The target is the helicase C-terminal domain of the DEAD-box ATP-dependent RNA helicase CshA from Bacillus subtilis.

Target sequence: NIQQFYLEVQERKKFDTLTRLLDIQSPELAIVFGRTKRRVDELAEALNLRGYAAEGIHGDLTQAKRMVALRKFKEGAIEVLVATDVAARGLDISGVTHVYNFDVPQDPESYVHRIGRTGRAGKTGMAMTFITPREKSMLRAIEQTTKRKMDRMKEPTLDEA

Starting minibinder sequence: MSERRERAKRKLSAQKFKRFRVLGREIFRYAEREGAEAGLREILLYASAPRPEHRKIFLEALVEALKEFLEELRRR

Modelled complex:
């Protein structure tokens, strides 16, 4: 069972929104999906600069680097795993409690694969999808494919931004 | 055997404390601008996090942030 939410958020506000959600929701094990390898690396670096323990995983990493990241994740040394769709499909990641679609998936099949990383073994998972104004048609396409309506969540931002 | 895990936990907790201390100062400034109700609403969001250890870290950091905010007010 997976609770599915979306947030309407401007591109420039995505990162601050993600960090607020991480602090508020306190995920035990979180995966964040980025569209590209470069996006994943940049996001993981930004999270670390802001004081979150994050590791990026994508197809350009060696197997040794992937195994180090997985070990850190299983040991609780990292809070957040950042991944591309391709890299995530090749990983046996157990115990993921929260999926954050920082970049909306390019198609509904990718969405289904992403959220399938949580909500396993009888546990409820949570999936949060960031939707920019230009991406509302993808939201509808996802809802048609999953045959489920996603609940809108209000953006949890401080006025200072 | 879990010495590595405990060290990782301590590091993550320290990082979270630092983040929450900065956040706490921002919440107090936000309350000053927008009113006590707005500030309390923000505090309740973080104080209601599902994991007790994170709630404790937030509250400890909020105390330190309050001390820092009071020093700021005294300088005005």
């Amino acid at each position: 069972n997976i609770q599915q939410f979306y947030l309407e958020v401007q591109e420039r506000k995505k990162f601050d929104t993600l960090t607020r959600l991480l602090d508020i929701q306190s995920p035990e094990l979180a995966i964040v999906f980025g569209r590209t390898k470069r996006r994943v690396d940049e996001l993981a670096e930004a999270l670390n600069l802001r004081g979150y323990a994050a590791e990026g995983i994508h197809g350009d990493l060696t197997q040794a680097k992937r195994m180090v990241a997985l070990r850190k994740f299983k040991e609780g040394a990292i809070e957040v795993l950042v991944a591309t769709d391709v890299a995530a499909r090749g990983l046996d990641i157990s115990g993921v409690t929260h999926v954050y679609n920082f970049d909306v998936p390019q198609d509904p099949e990718s969405y289904v694969h992403r959220i399938g990383r949580t909500g396993r073994a009888g546990k409820t998972g949570m999936a949060m999808t960031f939707i920019t104004p230009r991406e509302k048609s993808m939201l509808r396409a996802i809802e048609q494919t999953t045959k489920r309506k996603m609940d809108r969540m209000k953006e949890p931002t401080l006025d200072e931004a | 055997m879990s010495e590595r895990r405990e060290r990782a936990k301590r590091k993550l907790s320290a990082q979270k404390f630092k983040r929450f201390r900065v956040l706490g100062r921002e919440i107090f400034r936000y309350a000053e601008r927008e009113g006590a109700e707005a500030g309390l609403r923000e505090i309740l969001l973080y104080a209601s996090a599902p994991r007790p250890e994170h709630r404790k870290i937030f509250l400890e950091a909020l105390v330190e942030a309050l001390k820092e905010f009071l020093e700021e007010l005294r300088r005005r």

All structures and binding changes come from a model's prediction of each variant's interface, not from measurement.

## Candidate 1: position 34

Replacing binder Glu34 with Lys in helix 1 leaves expected binding about the same. Glu34 has no steady target contact, and the lysine only grazes target Glu160, probably too little for the reversed charge to matter. The starting design remains the parent, the design on which the next candidate is built.

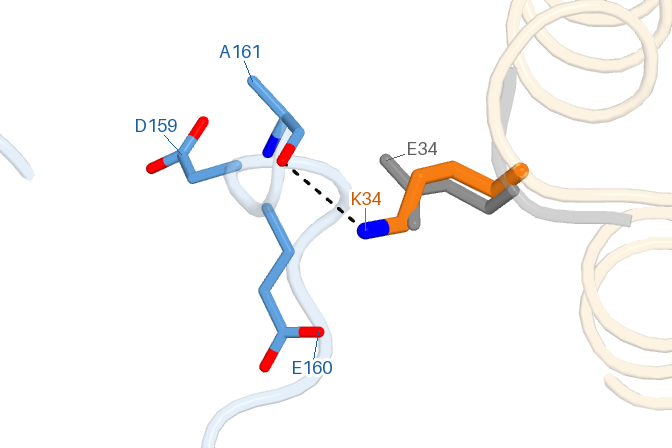
Glu34 to Lys near target Asp159, Glu160 and Ala161, with the old side chain gray, the new one orange and target residues blue. These views use one predicted model apiece and draw its polar contacts as dashes; the text counts only contacts that most of the models share.

## Candidate 2: positions 15 and 34

With Gln15 to Asn and Glu34 to Gln, both in helix 1, the candidate is expected to bind much like the parent. Gln15 brushes target Gly51 and Ala53, whereas Asn15 rests against Gly51; position 34 stays unengaged. Binder Leu12 gains packing with target Ala53, but binder Arg4 loses its salt bridge to target Glu75, and binder Arg19 loses its hold on Gly51. These shifts may offset one another, and neither replacement is kept.

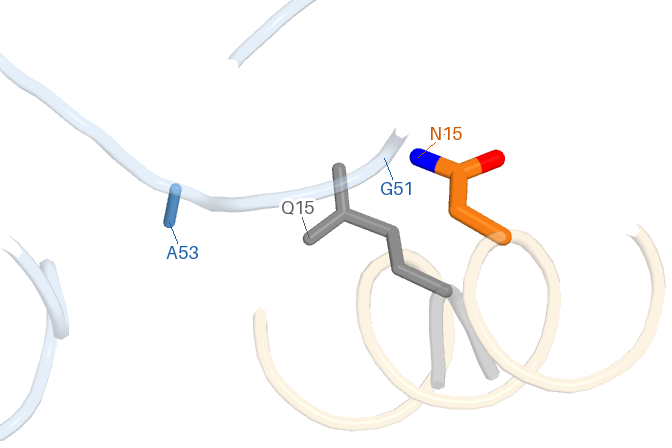
Gln15 to Asn beside target Gly51 and Ala53.

## Candidate 3: positions 8 and 15

Ala8 to Asn and Gln15 to Arg, in helix 1, are expected to make a stronger binder. Ala8 only packs against target Ala77, while Asn8 also meets target Gly76 and hydrogen-bonds to the Glu75 backbone. Arg15 turns a glancing contact into hydrogen bonds with target Asn48 and the backbone of Gly51 and Tyr52, and lies against Ala53. Both side chains are hydrogen-bond donors suited to exposed carbonyls, although their shares cannot be separated here. This candidate becomes the parent.

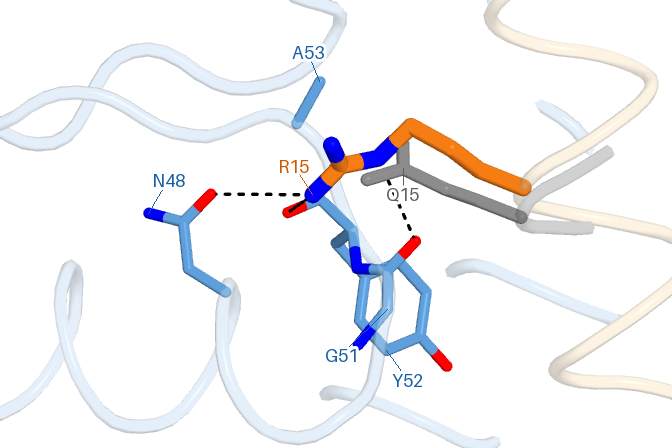
Gln15 to Arg with target Asn48, Gly51, Tyr52 and Ala53.

## Candidate 4: position 15

A weaker binder is expected from Arg15 to Ser alone. Serine keeps a hydrogen bond to the target Gly51 backbone but gives up Asn48, Tyr52 and Ala53, and binder Leu45 also comes away from target Ile24. The comparison suggests that arginine contributes in its own right, probably through its reach and multiple donor groups. Arg15 stays.

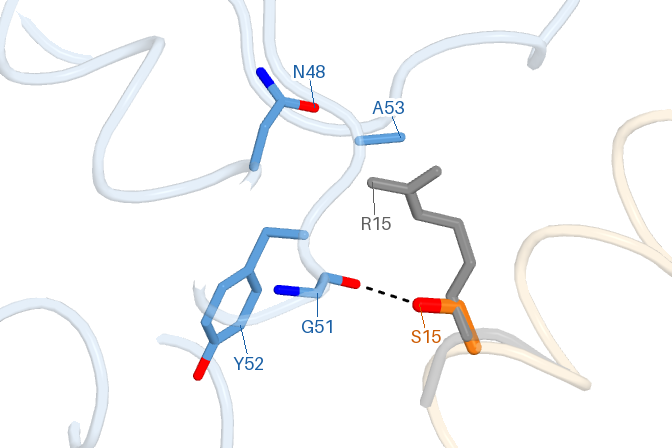
Arg15 to Ser with target Asn48, Gly51, Tyr52 and Ala53.

## Candidate 5: position 49

Ala49 to Asn, in the loop between helices 2 and 3, is expected to give a stronger binder. Alanine only skims target Asp23, Ile24 and Ser26, while asparagine hydrogen-bonds to the Asp23 backbone and to Ser26. Its short amide appears to fit the spot where a target helix runs into a loop. The gain comes despite lost backbone hydrogen bonds from binder Arg15 to target Gly51 and from binder Arg51 to target Pro27. Asn49 joins Asn8 and Arg15 in the parent.

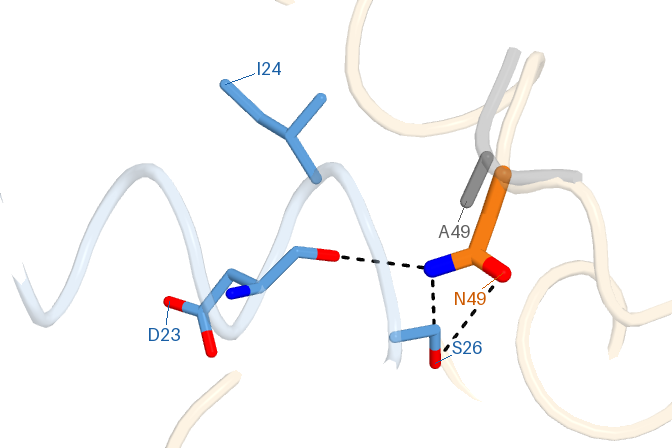
Ala49 to Asn beside target Asp23, Ile24 and Ser26.

## Candidate 6: positions 16, 30, 33 and 49

This candidate combines Lys16 to Glu, Tyr30 to Asn and Arg33 to Trp in helix 1 with Asn49 to Val, and is expected to be a weaker binder. Valine sits against target Ile24, but its nonpolar side chain cannot reproduce the hydrogen bonds to Asp23 and Ser26. Binder His54 also loses its bond to Ser26, and Asn30 lacks the tyrosine's packing with target Leu158. Positions 16 and 33 make little or no contact in either form. Several losses could contribute, and the parent is retained.

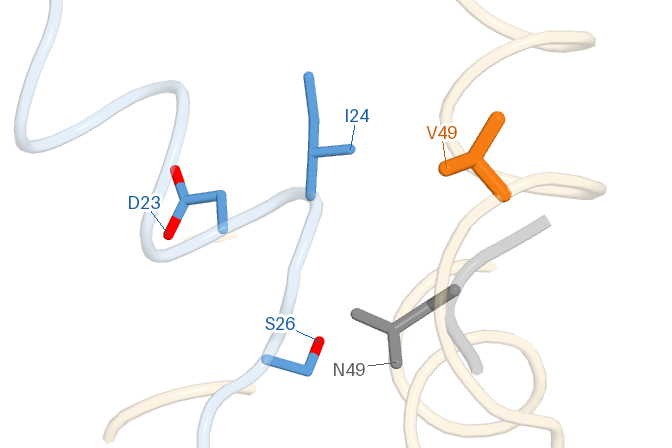
Asn49 to Val beside target Asp23, Ile24 and Ser26.

## Candidate 7: positions 7 and 34

Expected binding is essentially unchanged by Arg7 to Glu and Glu34 to Lys. Neither helix 1 position holds a steady target contact before or after, which probably explains why both charge reversals are tolerated. Neither is carried forward.

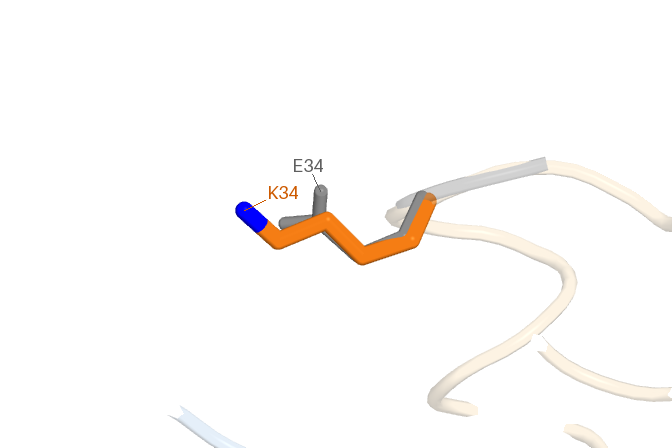
Glu34 to Lys, with no target residue near enough to be drawn.

## Candidate 8: positions 8 and 46

Asn8 to Gln in helix 1, together with Tyr46 to Asp in helix 2, is expected to produce a far weaker binder. The candidate cannot be placed reliably on the target, so only the old contacts offer clues. Tyr46 hydrogen-bonds to target Arg20 and covers Asp23 and Ile24; aspartate would remove the ring and bring a negative charge near Asp23. The longer Gln8 might also miss the target Glu75 backbone. Both replacements are dropped.

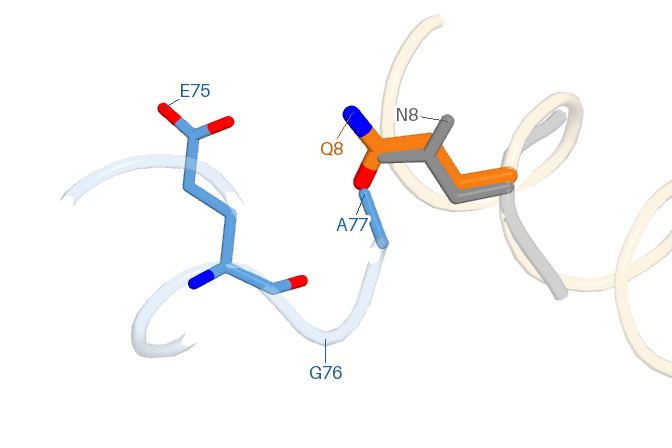
Asn8 to Gln with target Glu75, Gly76 and Ala77.

## Candidate 9: positions 8, 15, 36 and 49

Asn8 to Ala, Arg15 to Gln and Asn49 to Ala restore starting residues, while Ala36 to Pro alters helix 2. The result is expected to be a much weaker binder. The reversions remove hydrogen bonds to target Ser26 and to the backbone of Glu75, Tyr52 and Asp23, consistent with the earlier gains. Position 36 stays off the target, though proline could disturb its helix. The parent stands.

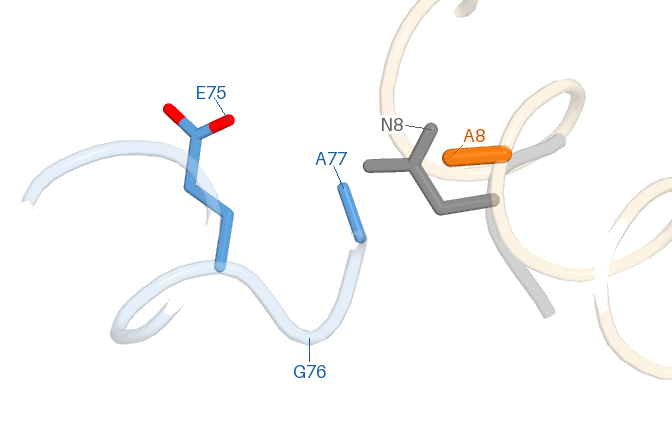
Asn8 to Ala with target Glu75, Gly76 and Ala77.

## Candidate 10: positions 15 and 19

With Arg15 to Met and Arg19 to Tyr, a turn apart on helix 1, the candidate is expected to be a weaker binder. Met15 meets target Leu49 instead of bonding to the Tyr52 backbone. Tyr19 hydrogen-bonds to target Arg50 but forfeits the arginine's salt bridge to target Asp23. The binder shifts, gaining packing through Leu12 while its Arg5 and Asn8 lose backbone bonds to target Lys74 and Glu75. The new packing apparently does not repay the polar losses, and the candidate is set aside.

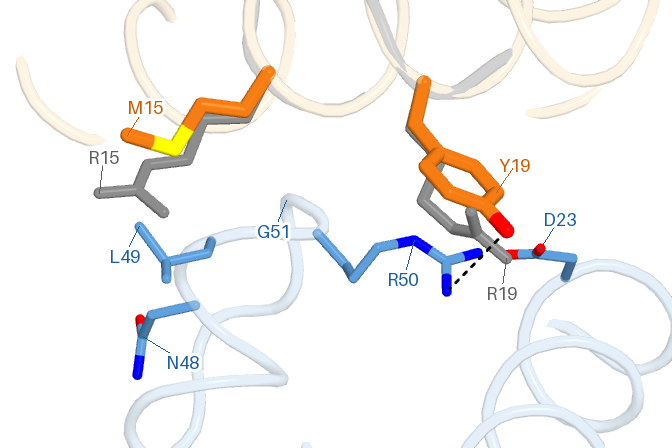
Arg19 to Tyr and Arg15 to Met near target Asp23, Leu49 and Arg50, with the old binder overlaid on the new pose.

## Candidate 11: positions 15, 19, 30 and 33

Helix 1 receives Arg15 to His, Arg19 to Phe, Tyr30 to His and Arg33 to Val, and a far weaker binder is expected. No dependable bound arrangement emerges. In the parent, Arg15 bonds to the target Tyr52 backbone, Arg19 pairs with target Asp23 and Tyr30 rests on target Leu158, while Arg33 is unengaged. Removing both interface arginines is a plausible cause, but is not isolated. None of the replacements is kept.

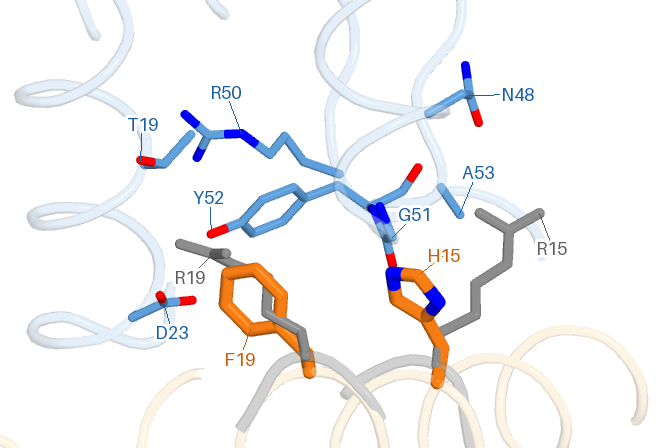
Arg19 to Phe and Arg15 to His near target Asp23, Arg50 and Tyr52, with the variant overlaid on the parent's pose.

## Candidate 12: positions 49 and 54

Pairing Asn49 to Ala in the loop with His54 to Arg in helix 3 is expected to yield a weaker binder. Ala49 loses the bonds to target Asp23 and Ser26. Arg54 keeps the histidine's contacts with Ser26 and adds bonds to the target backbone at Asp23 and Ile24, while binder Arg51 trades Ser26 packing for a salt bridge with target Glu28. The contacts alone do not explain the decline; a flexible arginine may be a poor substitute for the compact Asn49. The parent is unchanged.

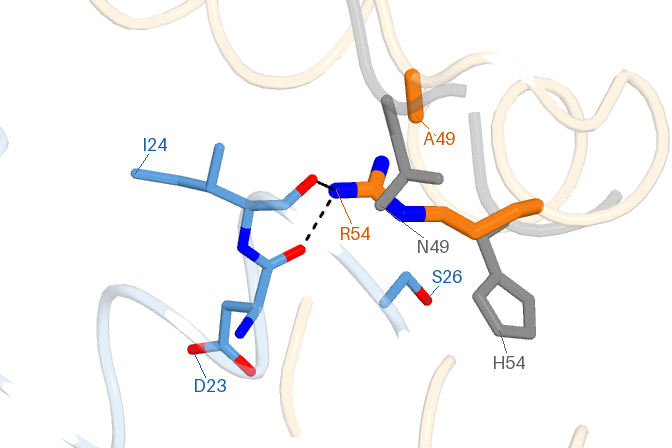
His54 to Arg and Asn49 to Ala around target Asp23, Ile24 and Ser26.

## Candidate 13: positions 12, 20, 33 and 49

Leu12 to Phe, Phe20 to Ala and Arg33 to Trp in helix 1, plus Asn49 to Ser, are expected to make a much weaker binder. Its placement is too uncertain to assign contacts. Ala20 would remove the ring that lies on target Asp23, and Ser49 may be too short to span Asp23 and Ser26. Phe12 could crowd the surface near target Ala53 and Ala77, which leucine only brushes. The candidate is discarded.

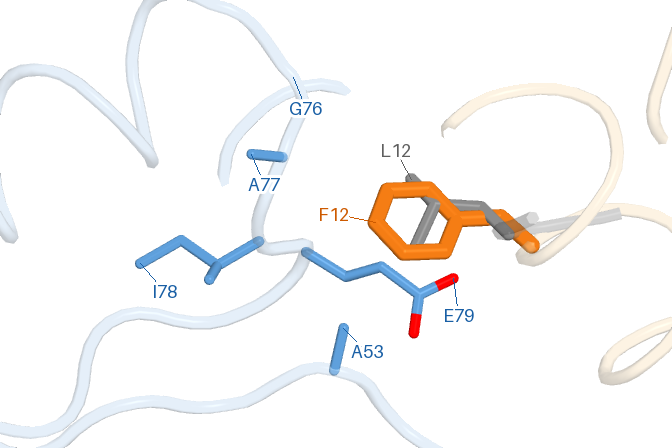
Leu12 to Phe near target Ala53, Gly76, Ala77 and Glu79.

## Candidate 14: position 49

On its own, Asn49 to Lys is expected to give a weaker binder. Lysine still bonds to the target Asp23 backbone but merely leans on Ser26. Binder Lys16 and Arg51 gain salt bridges with target Glu79 and Glu28, while binder Pro50 and Arg51 lose packing with target Gln25 and Ser26. A close fit around Ser26 thus seems more valuable than the added charge pairs, and Asn49 stays.

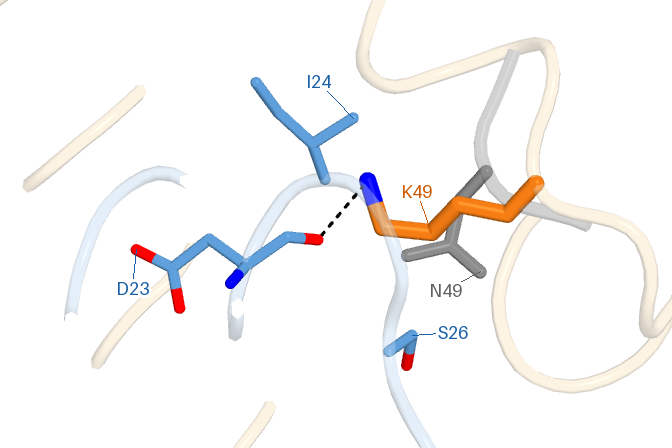
Asn49 to Lys beside target Asp23, Ile24 and Ser26.

## Candidate 15: positions 5, 8, 49 and 51

Arg5 to Glu and Asn8 to Ala in helix 1 accompany Asn49 to Gly and Arg51 to Asn in the loop. This is expected to be a far weaker binder. Positions 5, 8 and 49 lose their hydrogen bonds to the target, Glu5 lies against the like-charged target Glu75, and Asn51 retains only a faint contact with target Ser26. Loosening two separate patches at once may account for the size of the drop. The parent is kept.

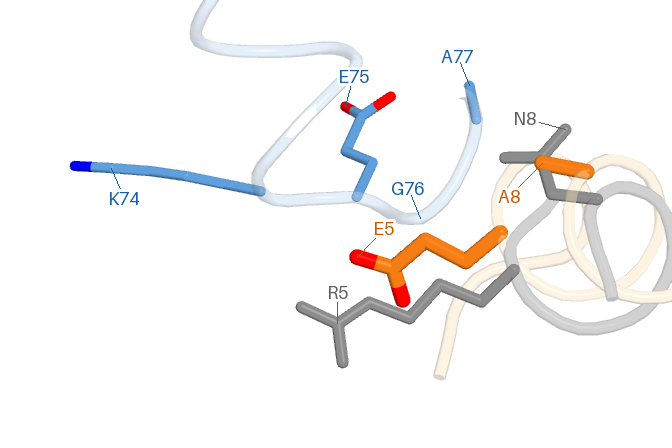
Asn8 to Ala and Arg5 to Glu with target Lys74, Glu75, Gly76 and Ala77.

## Candidate 16: position 5

Arg5 to Gln is expected to make the binder neither stronger nor weaker. The hydrogen bond to the target Lys74 backbone gives way to a light touch on Glu75, suggesting that this bond is dispensable. The replacement is not adopted.

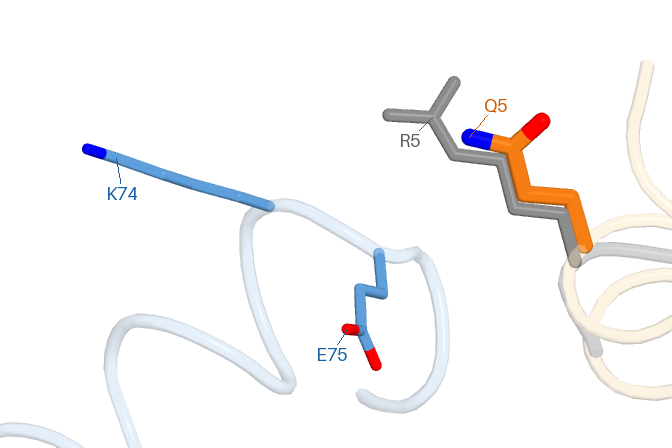
Arg5 to Gln near target Lys74 and Glu75.

## Candidate 17: positions 5, 16, 23 and 51

With Arg5 to Tyr, Lys16 to Arg and Leu23 to Phe in helix 1, and Arg51 to Lys in the loop, a stronger binder is expected. Tyr5 exchanges the bond to target Lys74 for packing against Glu75 and Gly76. Arg16 forms a salt bridge with target Glu79, which the parent's lysine hardly reaches. Where Leu23 only grazes target Asp23, the larger Phe23 lies against target Arg20 and Leu158. Lys51 keeps the packing with target Ser26 and pairs with Glu28, and binder Asn49 adds a bond to the target Ile24 backbone.

Aromatic packing and complementary charge may both help, but no single replacement can be credited. All four are kept.

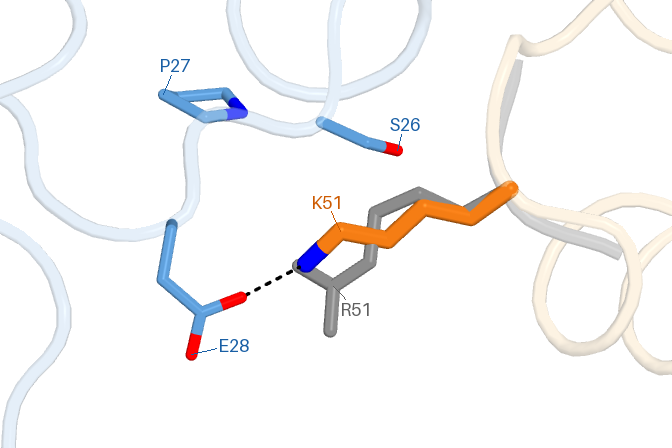
Arg51 to Lys beside target Ser26, Pro27 and Glu28.

## The resulting design

Candidate 17 is the best design overall and is expected to be a far stronger binder than the start. It differs by Tyr5, Asn8, Arg15, Arg16, Phe23, Asn49 and Lys51, and its interface is predicted with confidence.

Final sequence: MSERYERNKRKLSARRFKRFRVFGREIFRYAEREGAEAGLREILLYASNPKPEHRKIFLEALVEALKEFLEELRRR

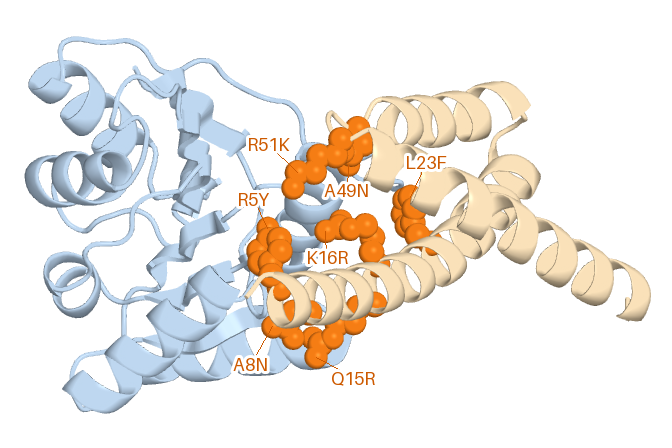
The final complex, with the target pale blue, the binder pale orange and side chains that differ from the start as orange spheres.

## What the predictions favor

The predictions favor side chains that hydrogen-bond to the target's exposed backbone. Single replacements support a compact asparagine at binder position 49, linking target Asp23, Ile24 and Ser26, and a long arginine at 15, reaching target Gly51 and Tyr52. Binder Asn8 plays a similar part at target Glu75, though it is never varied alone.

Around these, the favored design matches charges: binder Arg16, Arg19 and Lys51 pair with target Glu79, Asp23 and Glu28, and binder Glu42 with target Arg20. Aromatic rings at binder positions 20, 23, 30 and 46 cover the target patch of Arg20, Asp23, Ile24 and Leu158, and binder His54 holds target Ser26. Support for these rests on modelled contacts and combined replacements. Positions 7 and 34 tolerate charge reversal, and position 5 does not need arginine.

The predictions disfavor serine at 15 and alanine or lysine at 49. They also disfavor combinations that remove the charge at 19, the rings at 20, 30 or 46, or the asparagines at 8 and 49, even when new contacts appear elsewhere.